# Mutations in a minibinder against a MADF domain-containing protein

The target is a MADF domain-containing protein.

Target sequence: MSSKLFDTIEFLKSYEEHPCLWNKTIPDFHNRLKRDAAEEQLLPISGLANIKELHAKIRSIRGTYNQEVAKINKSMRTGSGTSDIYKPKLQWFSYADSFLRKNVDLNMQTESNLVS

Starting binder: MDEYEEFIRLLRSAIKRFDDAEDLLDAVEDVAYSFPGNEFLVDWWVKVQAKQDFDNIPELKEELERRARELEEELRRRRRR

All structures and effects described here come from computational prediction, not from measurement.

## Step 1: glutamate 22 to alanine, aspartate 23 to glutamate, aspartate 43 to tyrosine

Predicted affinity decreases sharply, leaving no reliable pose. In the starting binder, which remains the incumbent (the best design so far), Glu22 and Asp23 of helix 2 form salt bridges with target Arg59 and Arg32, respectively. Asp43 of helix 3 hydrogen-bonds to target Gln67. Disturbing three polar contacts together may explain the loss.

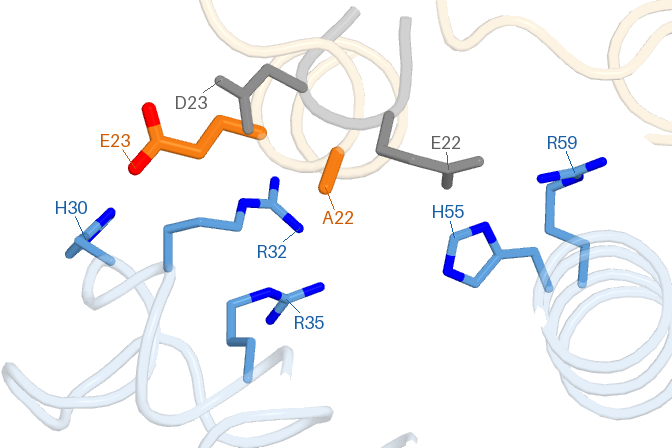
Glutamate 22 to alanine and aspartate 23 to glutamate near target Arg32, His55 and Arg59, with old side chains gray, new ones orange and target residues blue. The close-ups each come from a single predicted structure, whose polar contacts are dashed; a bond that most other predictions lack is treated as absent in the text.

## Step 2: leucine 25 to asparagine, glycine 37 to aspartate, aspartate 53 to glutamate

This variant is predicted to bind worse and is dropped. Asp37, in the loop after helix 2, gains a salt bridge to target Arg77. However, Asn25 in helix 2 gives up most of the leucine's packing on target Arg59, and loop residue Glu53 loses the salt bridge to target Lys52. These losses appear to outweigh the gain.

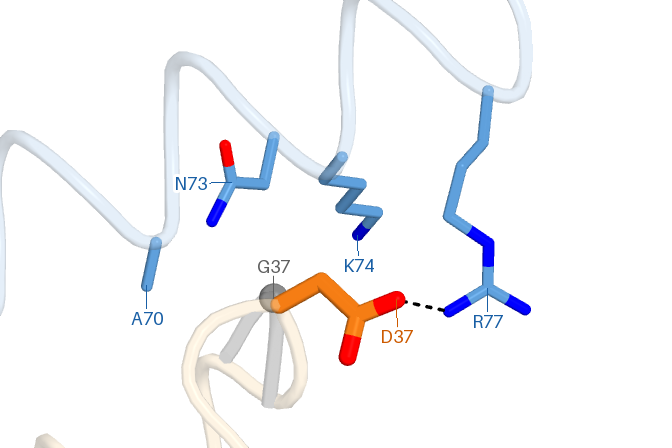
Glycine 37 to aspartate beside target Asn73, Lys74 and Arg77.

## Step 3: aspartate 23 to methionine, leucine 25 to valine, glutamate 29 to glutamine

The mutations are predicted to impair binding severely, and no dependable pose emerges. They remove two helix 2 charges that pair with target arginines: Asp23 with Arg32, and Glu29 with Arg59 and Arg62. Neutral side chains cannot form these salt bridges, a plausible cause alongside the shortening of Leu25.

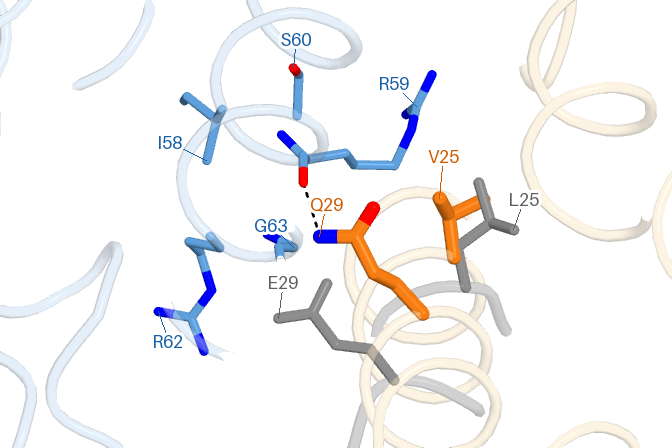
Glutamate 29 to glutamine and leucine 25 to valine near target Arg59 and Arg62.

## Step 4: arginine 17 to methionine, glutamate 22 to arginine, proline 36 to isoleucine

Predicted binding is improved, and all three mutations enter the incumbent. Arg22 trades the glutamate's bonds to target His55 and Arg59 for salt bridges with target Asp36 and Glu39. It also packs against target His55 and Arg32, despite the latter's like charge.

In the loop after helix 2, the proline only grazes the target, whereas the branched, nonpolar Ile36 rests on target Asn66, Val69 and Met108. Position 17 in helix 1 makes no lasting contact either way. The new charge pairs and the added packing could both contribute.

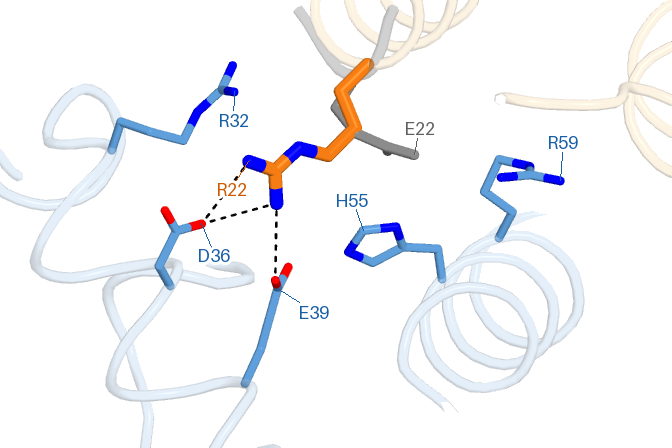
Glutamate 22 to arginine among target Arg32, Asp36, Glu39, His55 and Arg59.

## Step 5: glutamate 5 to aspartate, tyrosine 33 to glutamate, glutamate 39 to leucine

Predicted binding is greatly reduced, with no credible pose, so the incumbent stays. Its Tyr33, in helix 2, packs on target Asn66, and its Glu39, in helix 3, pairs with target Lys74. Position 5 in helix 1 has no steady contact. Replacing the ring with a charge may be costly, but the effects cannot be separated.

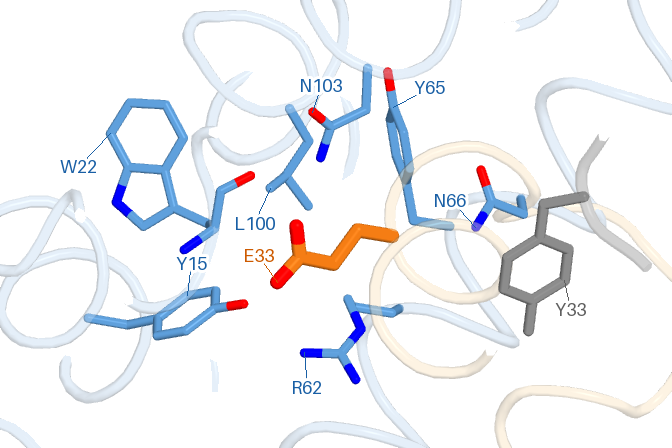
Tyrosine 33 to glutamate, overlaid on the incumbent's pose, near target Arg62, Tyr65 and Asn66.

## Step 6: arginine 22 to aspartate, tyrosine 33 to alanine, serine 34 to leucine

These mutations are predicted to destabilize the complex strongly. Asp22 bonds to target His55 and Arg59, as the original glutamate does, but forfeits the salt bridges to target Asp36 and Glu39. Ala33 keeps a backbone hydrogen bond to target Asn107 and loses the ring's packing. New contacts from Leu34 in helix 2 to target Thr110 and Leu114 apparently do not compensate.

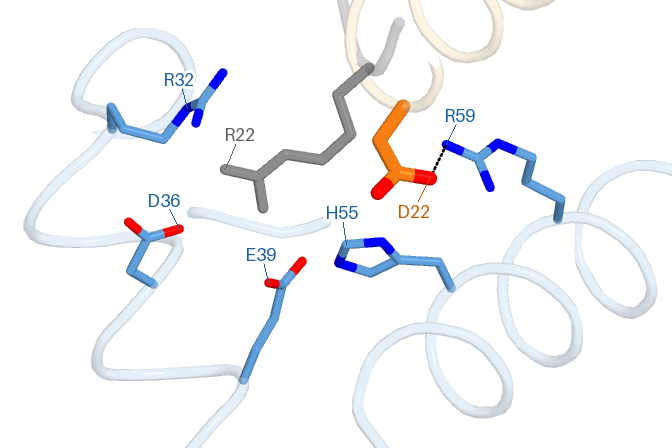
Arginine 22 to aspartate among target Asp36, Glu39, His55 and Arg59.

## Step 7: leucine 25 to glutamine, glycine 37 to asparagine, valine 46 to tyrosine

Predicted affinity decreases relative to the incumbent. Asn37 adds a hydrogen bond to target Asn73 and keeps the backbone bond to target Arg77. Position 25 only brushes target Arg59 before and after, and Tyr46 in helix 3 covers target Gly63 and Gln67 as the valine does. The contacts do not explain the decline.

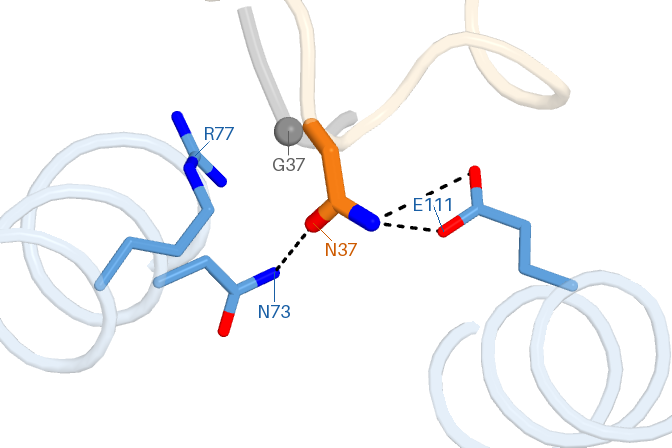
Glycine 37 to asparagine near target Asn73, Arg77 and Glu111.

## Step 8: aspartate 26 to glutamine, aspartate 30 to proline, tyrosine 33 to arginine

The variant is predicted to bind far worse and cannot be placed with confidence. Asp26 makes only marginal contact in the incumbent, but Asp30 pairs with target Lys24, and a proline there may also distort helix 2. Arg33 replaces the ring with a positive charge facing an already basic surface.

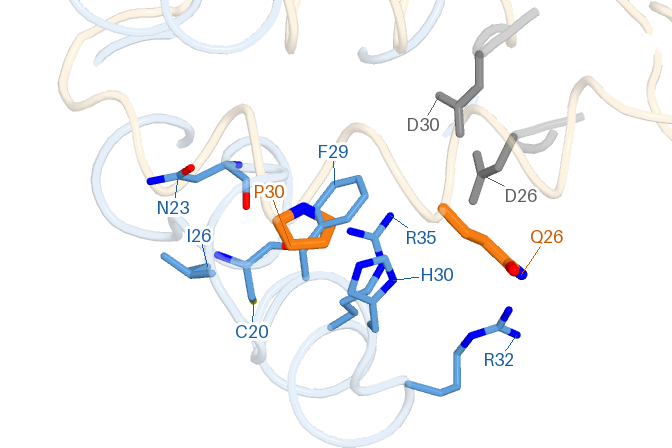
Aspartate 26 to glutamine and aspartate 30 to proline, overlaid on the incumbent's pose, near target Phe29, Arg32 and Arg35.

## Step 9: glycine 37 to asparagine, glutamate 39 to leucine, phenylalanine 54 to glutamate

The combination is predicted to stabilize the complex and becomes the incumbent. Asn37 again hydrogen-bonds to target Asn73 and now also packs on target Met108 and Glu111. Leu39 gives up the salt bridge to target Lys74 and lies against target Ala70 and Lys71.

In the loop after helix 3, the phenylalanine simply packs on target His55 and Arg59. Glu54 hydrogen-bonds to the histidine and forms a salt bridge with the arginine, restoring bonds that position 22 gave up in step 4. Asn37 and Leu39 also occur in rejected variants (steps 7 and 5), so those setbacks may stem from their companion mutations.

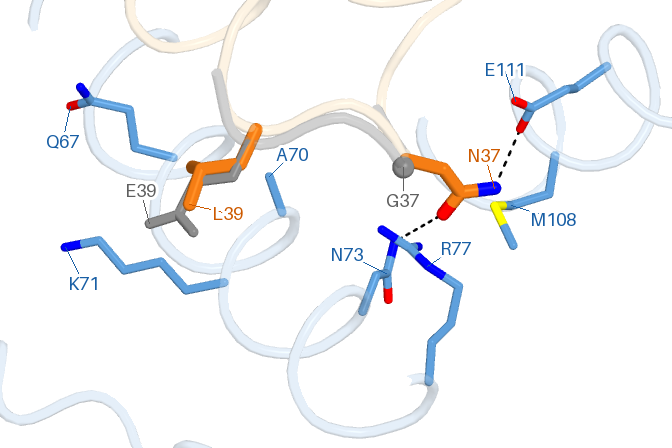
Glycine 37 to asparagine and glutamate 39 to leucine near target Ala70, Lys71, Asn73, Arg77 and Met108.

## Step 10: glutamate 6 to arginine, tyrosine 33 to glutamate, aspartate 43 to serine

Predicted affinity drops steeply, and the pose becomes uncertain. Position 6 in helix 1 has no steady contact to lose, whereas Asp43 supplies the hydrogen bond to target Gln67. Glu33 recurs from step 5 with the same result, which suggests, without proving, that the tyrosine matters.

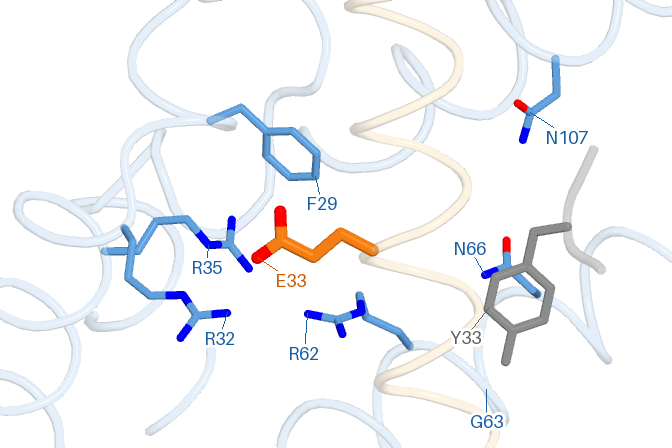
Tyrosine 33 to glutamate, overlaid on the incumbent's pose, near target Arg62, Asn66 and Asn107.

## Step 11: aspartate 26 to glutamate, glutamate 29 to aspartate, aspartate 30 to asparagine

Although conservative, these mutations are predicted to impair binding heavily, and no trustworthy pose remains. In the incumbent, Asp26 pairs with target Arg59, Glu29 with target Arg59 and Arg62, and Asp30 with target Lys24. Two acids change length and one loses its charge, so this network may depend on reach as well as charge.

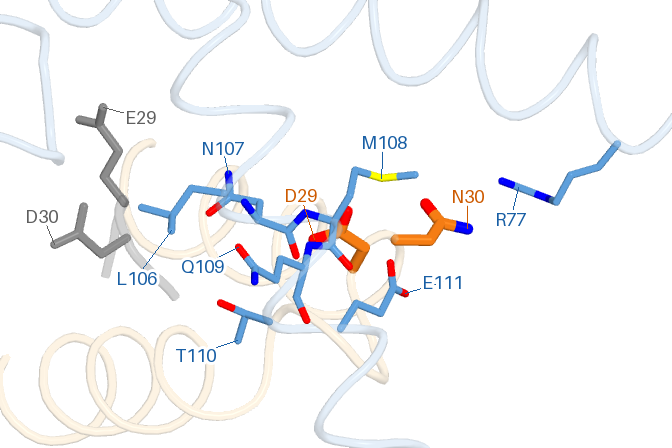
Glutamate 29 to aspartate and aspartate 30 to asparagine, overlaid on the incumbent's pose, with target Arg77, Asn107 and Met108.

## Step 12: tyrosine 33 to phenylalanine, leucine 39 to valine, glutamine 49 to tyrosine

Predicted binding is much reduced. Phe33 keeps its contact with target Asn66 and adds packing on target Asn103, Val104 and Asn107. Val39 exchanges target Lys71 for Lys74. Tyr49 in helix 3 packs on target Arg59, which the glutamine scarcely reaches, and hydrogen-bonds to target Arg62. These added contacts leave the loss unexplained.

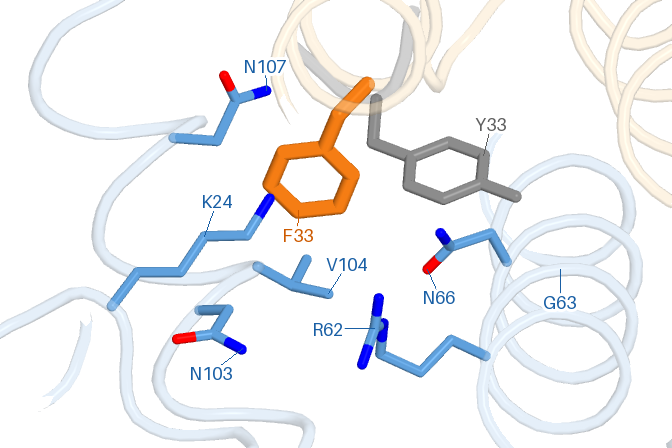
Tyrosine 33 to phenylalanine near target Asn66, Asn103, Val104 and Asn107.

## Step 13: leucine 25 to glutamine, glutamate 54 to aspartate, aspartate 55 to glutamate

A large decrease in predicted affinity follows. Gln25 loses most of the packing that leucine makes on target Arg59 in this incumbent. The shorter Asp54 keeps its polar bonds but no longer packs on target His55, while neighboring Glu55 preserves the salt bridge to target Lys52. Binder Ile36 also leaves target Met108. Lost packing may be responsible, though the contact changes are modest for so large an effect.

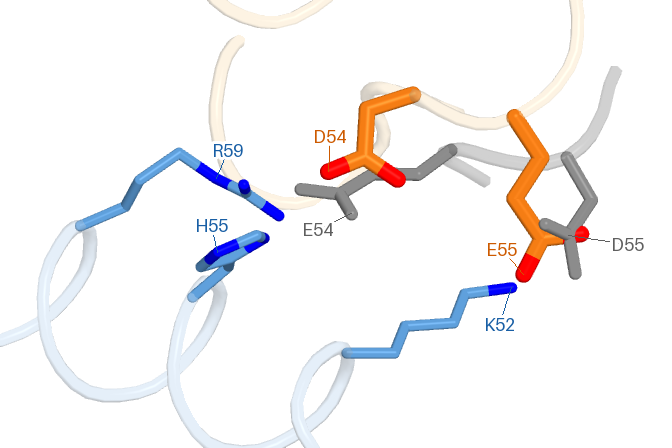
Glutamate 54 to aspartate and aspartate 55 to glutamate beside target Lys52, His55 and Arg59.

## Step 14: glutamate 3 to lysine, arginine 22 to lysine, glutamate 29 to glutamine

This set is predicted to destabilize the complex markedly. Lys3 in helix 1 ends a like-charge approach to target Glu111. However, Lys22 pairs only with target Glu39, lacking arginine's broad guanidinium group, and Gln29 loses both salt bridges. Binder Asp30 also parts from target Lys24, so a weakened charge network is a likely cause.

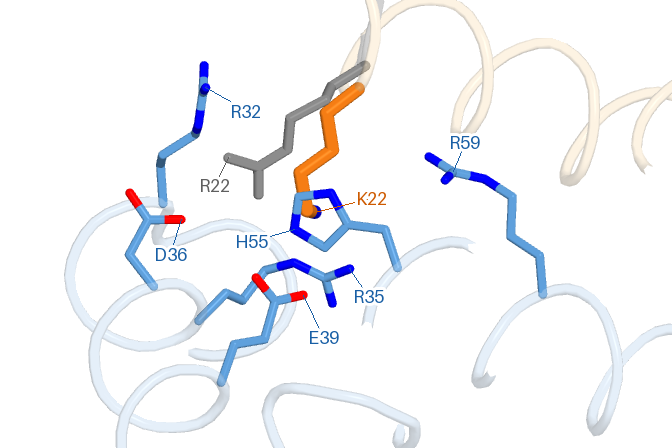
Arginine 22 to lysine among target Arg35, Asp36, Glu39 and His55.

## Step 15: serine 34 to glycine, valine 42 to tyrosine, glutamate 54 to tyrosine

The design is predicted to bind much worse, and its pose shifts. Gly34 loses a faint contact with target Asn107. Tyr54 abandons target His55 and Arg59 and only grazes target Lys52. Tyr42 in helix 3 gains a hydrogen bond to target Asn66, but its bulk may displace the binder from where valine fits against target Gln67 and Ala70.

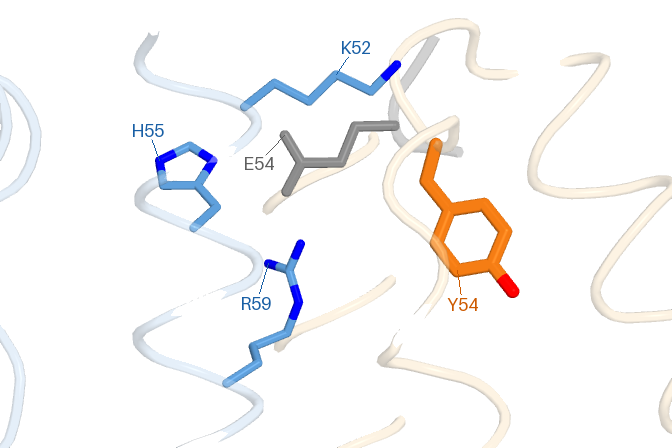
Glutamate 54 to tyrosine near target Lys52, His55 and Arg59.

## Step 16: leucine 25 to glycine, glutamate 29 to aspartate, leucine 39 to tyrosine

Predicted affinity falls substantially. Tyr39 extends its packing to target Lys74, but Gly25 makes no steady contact and the shorter Asp29 pairs only with target Arg62. Target Arg59 thus loses two partners, and binder Arg22 loses its salt bridge to target Asp36. Glycine may also loosen helix 2.

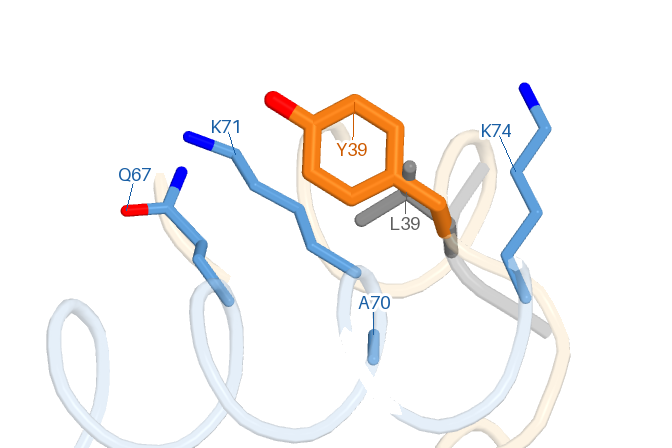
Leucine 39 to tyrosine beside target Ala70, Lys71 and Lys74.

## Step 17: arginine 22 to glutamate, leucine 39 to lysine, aspartate 43 to histidine

These mutations are predicted to impair binding greatly. Glu22 pairs with target Arg35 but sits near target Asp36 and Glu39, where repulsion probably replaces attraction. Neither Lys39 nor His43 holds a steady contact, so helix 3 loses packing and a hydrogen bond. Lys39 may be repelled by target Lys71 and Lys74.

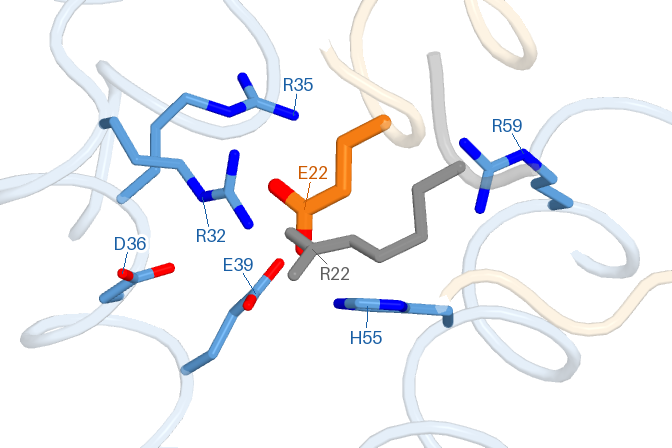
Arginine 22 to glutamate among target Arg35, Asp36, Glu39 and His55.

## Step 18: leucine 25 to valine, isoleucine 36 to glutamate, aspartate 53 to phenylalanine

Predicted binding is severely reduced, without a reliable pose. Glu36 puts a charge where isoleucine meets the nonpolar target residues Val69 and Met108. Phe53 cannot pair with target Lys52, and Val25 has less reach toward target Arg59. Any of these could contribute.

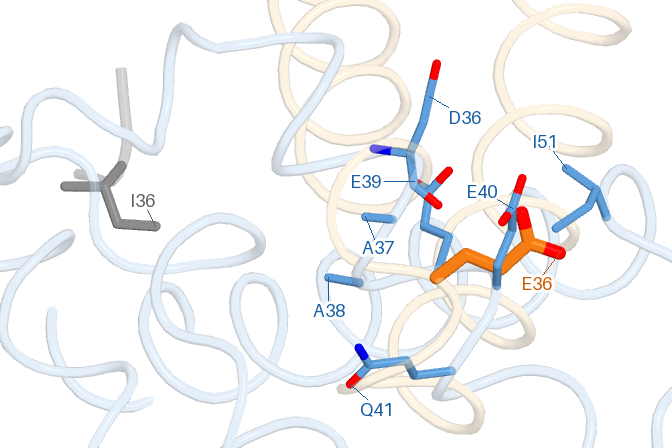
Isoleucine 36 to glutamate, overlaid on the incumbent's pose, near target Asp36, Glu39 and Glu40.

## What the predictions favor

The best design is the step 9 incumbent, which carries the mutations of steps 4 and 9. It has a confidently modelled interface and is predicted to bind far better than the starting binder.

Final binder: MDEYEEFIRLLRSAIKMFDDARDLLDAVEDVAYSFINNLFLVDWWVKVQAKQDEDNIPELKEELERRARELEEELRRRRRR

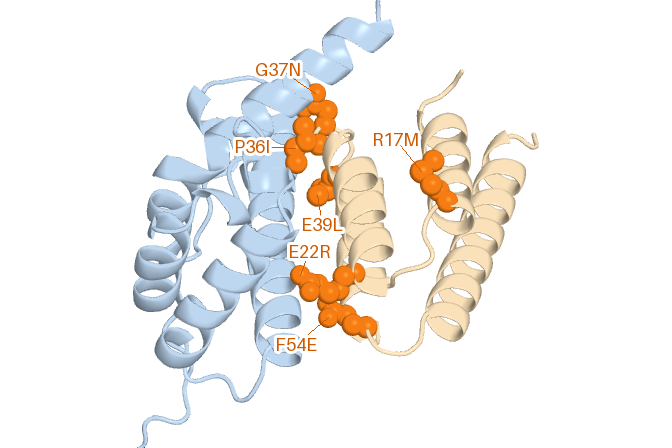
The final complex, with the target pale blue, the binder pale orange and side chains that differ from the start as orange spheres.

Because every step combines mutations, preferences at single positions are inferences. The predictions favor acids facing the target's basic residues: binder Asp23 for Arg32, Asp26 and Glu29 for Arg59, Glu29 also for Arg62, Asp30 for Lys24, and Asp53 and Asp55 for Lys52. Binder Glu54 suits target His55 and Arg59. Position 22 is the exception, where arginine reaches target Asp36 and Glu39.

For packing, they favor binder Leu25 on target Arg59, Tyr33 on target Asn66, and Ile36 on target Val69 and Met108. Aliphatic Leu39, Val42 and Val46 line the target helix from Gly63 to Lys71. Binder Asn37 and Asp43 add hydrogen bonds to target Asn73 and Gln67.

The predictions argue against neutralizing or resizing the helix 2 acids, replacing Leu25, Tyr33 or Asp43, putting glycine or proline in helix 2, and placing a charge at 36 or lysine at 39. Extra aromatic bulk at 39, 42, 46 or 49 appears only in variants predicted to bind worse, even when it adds contacts.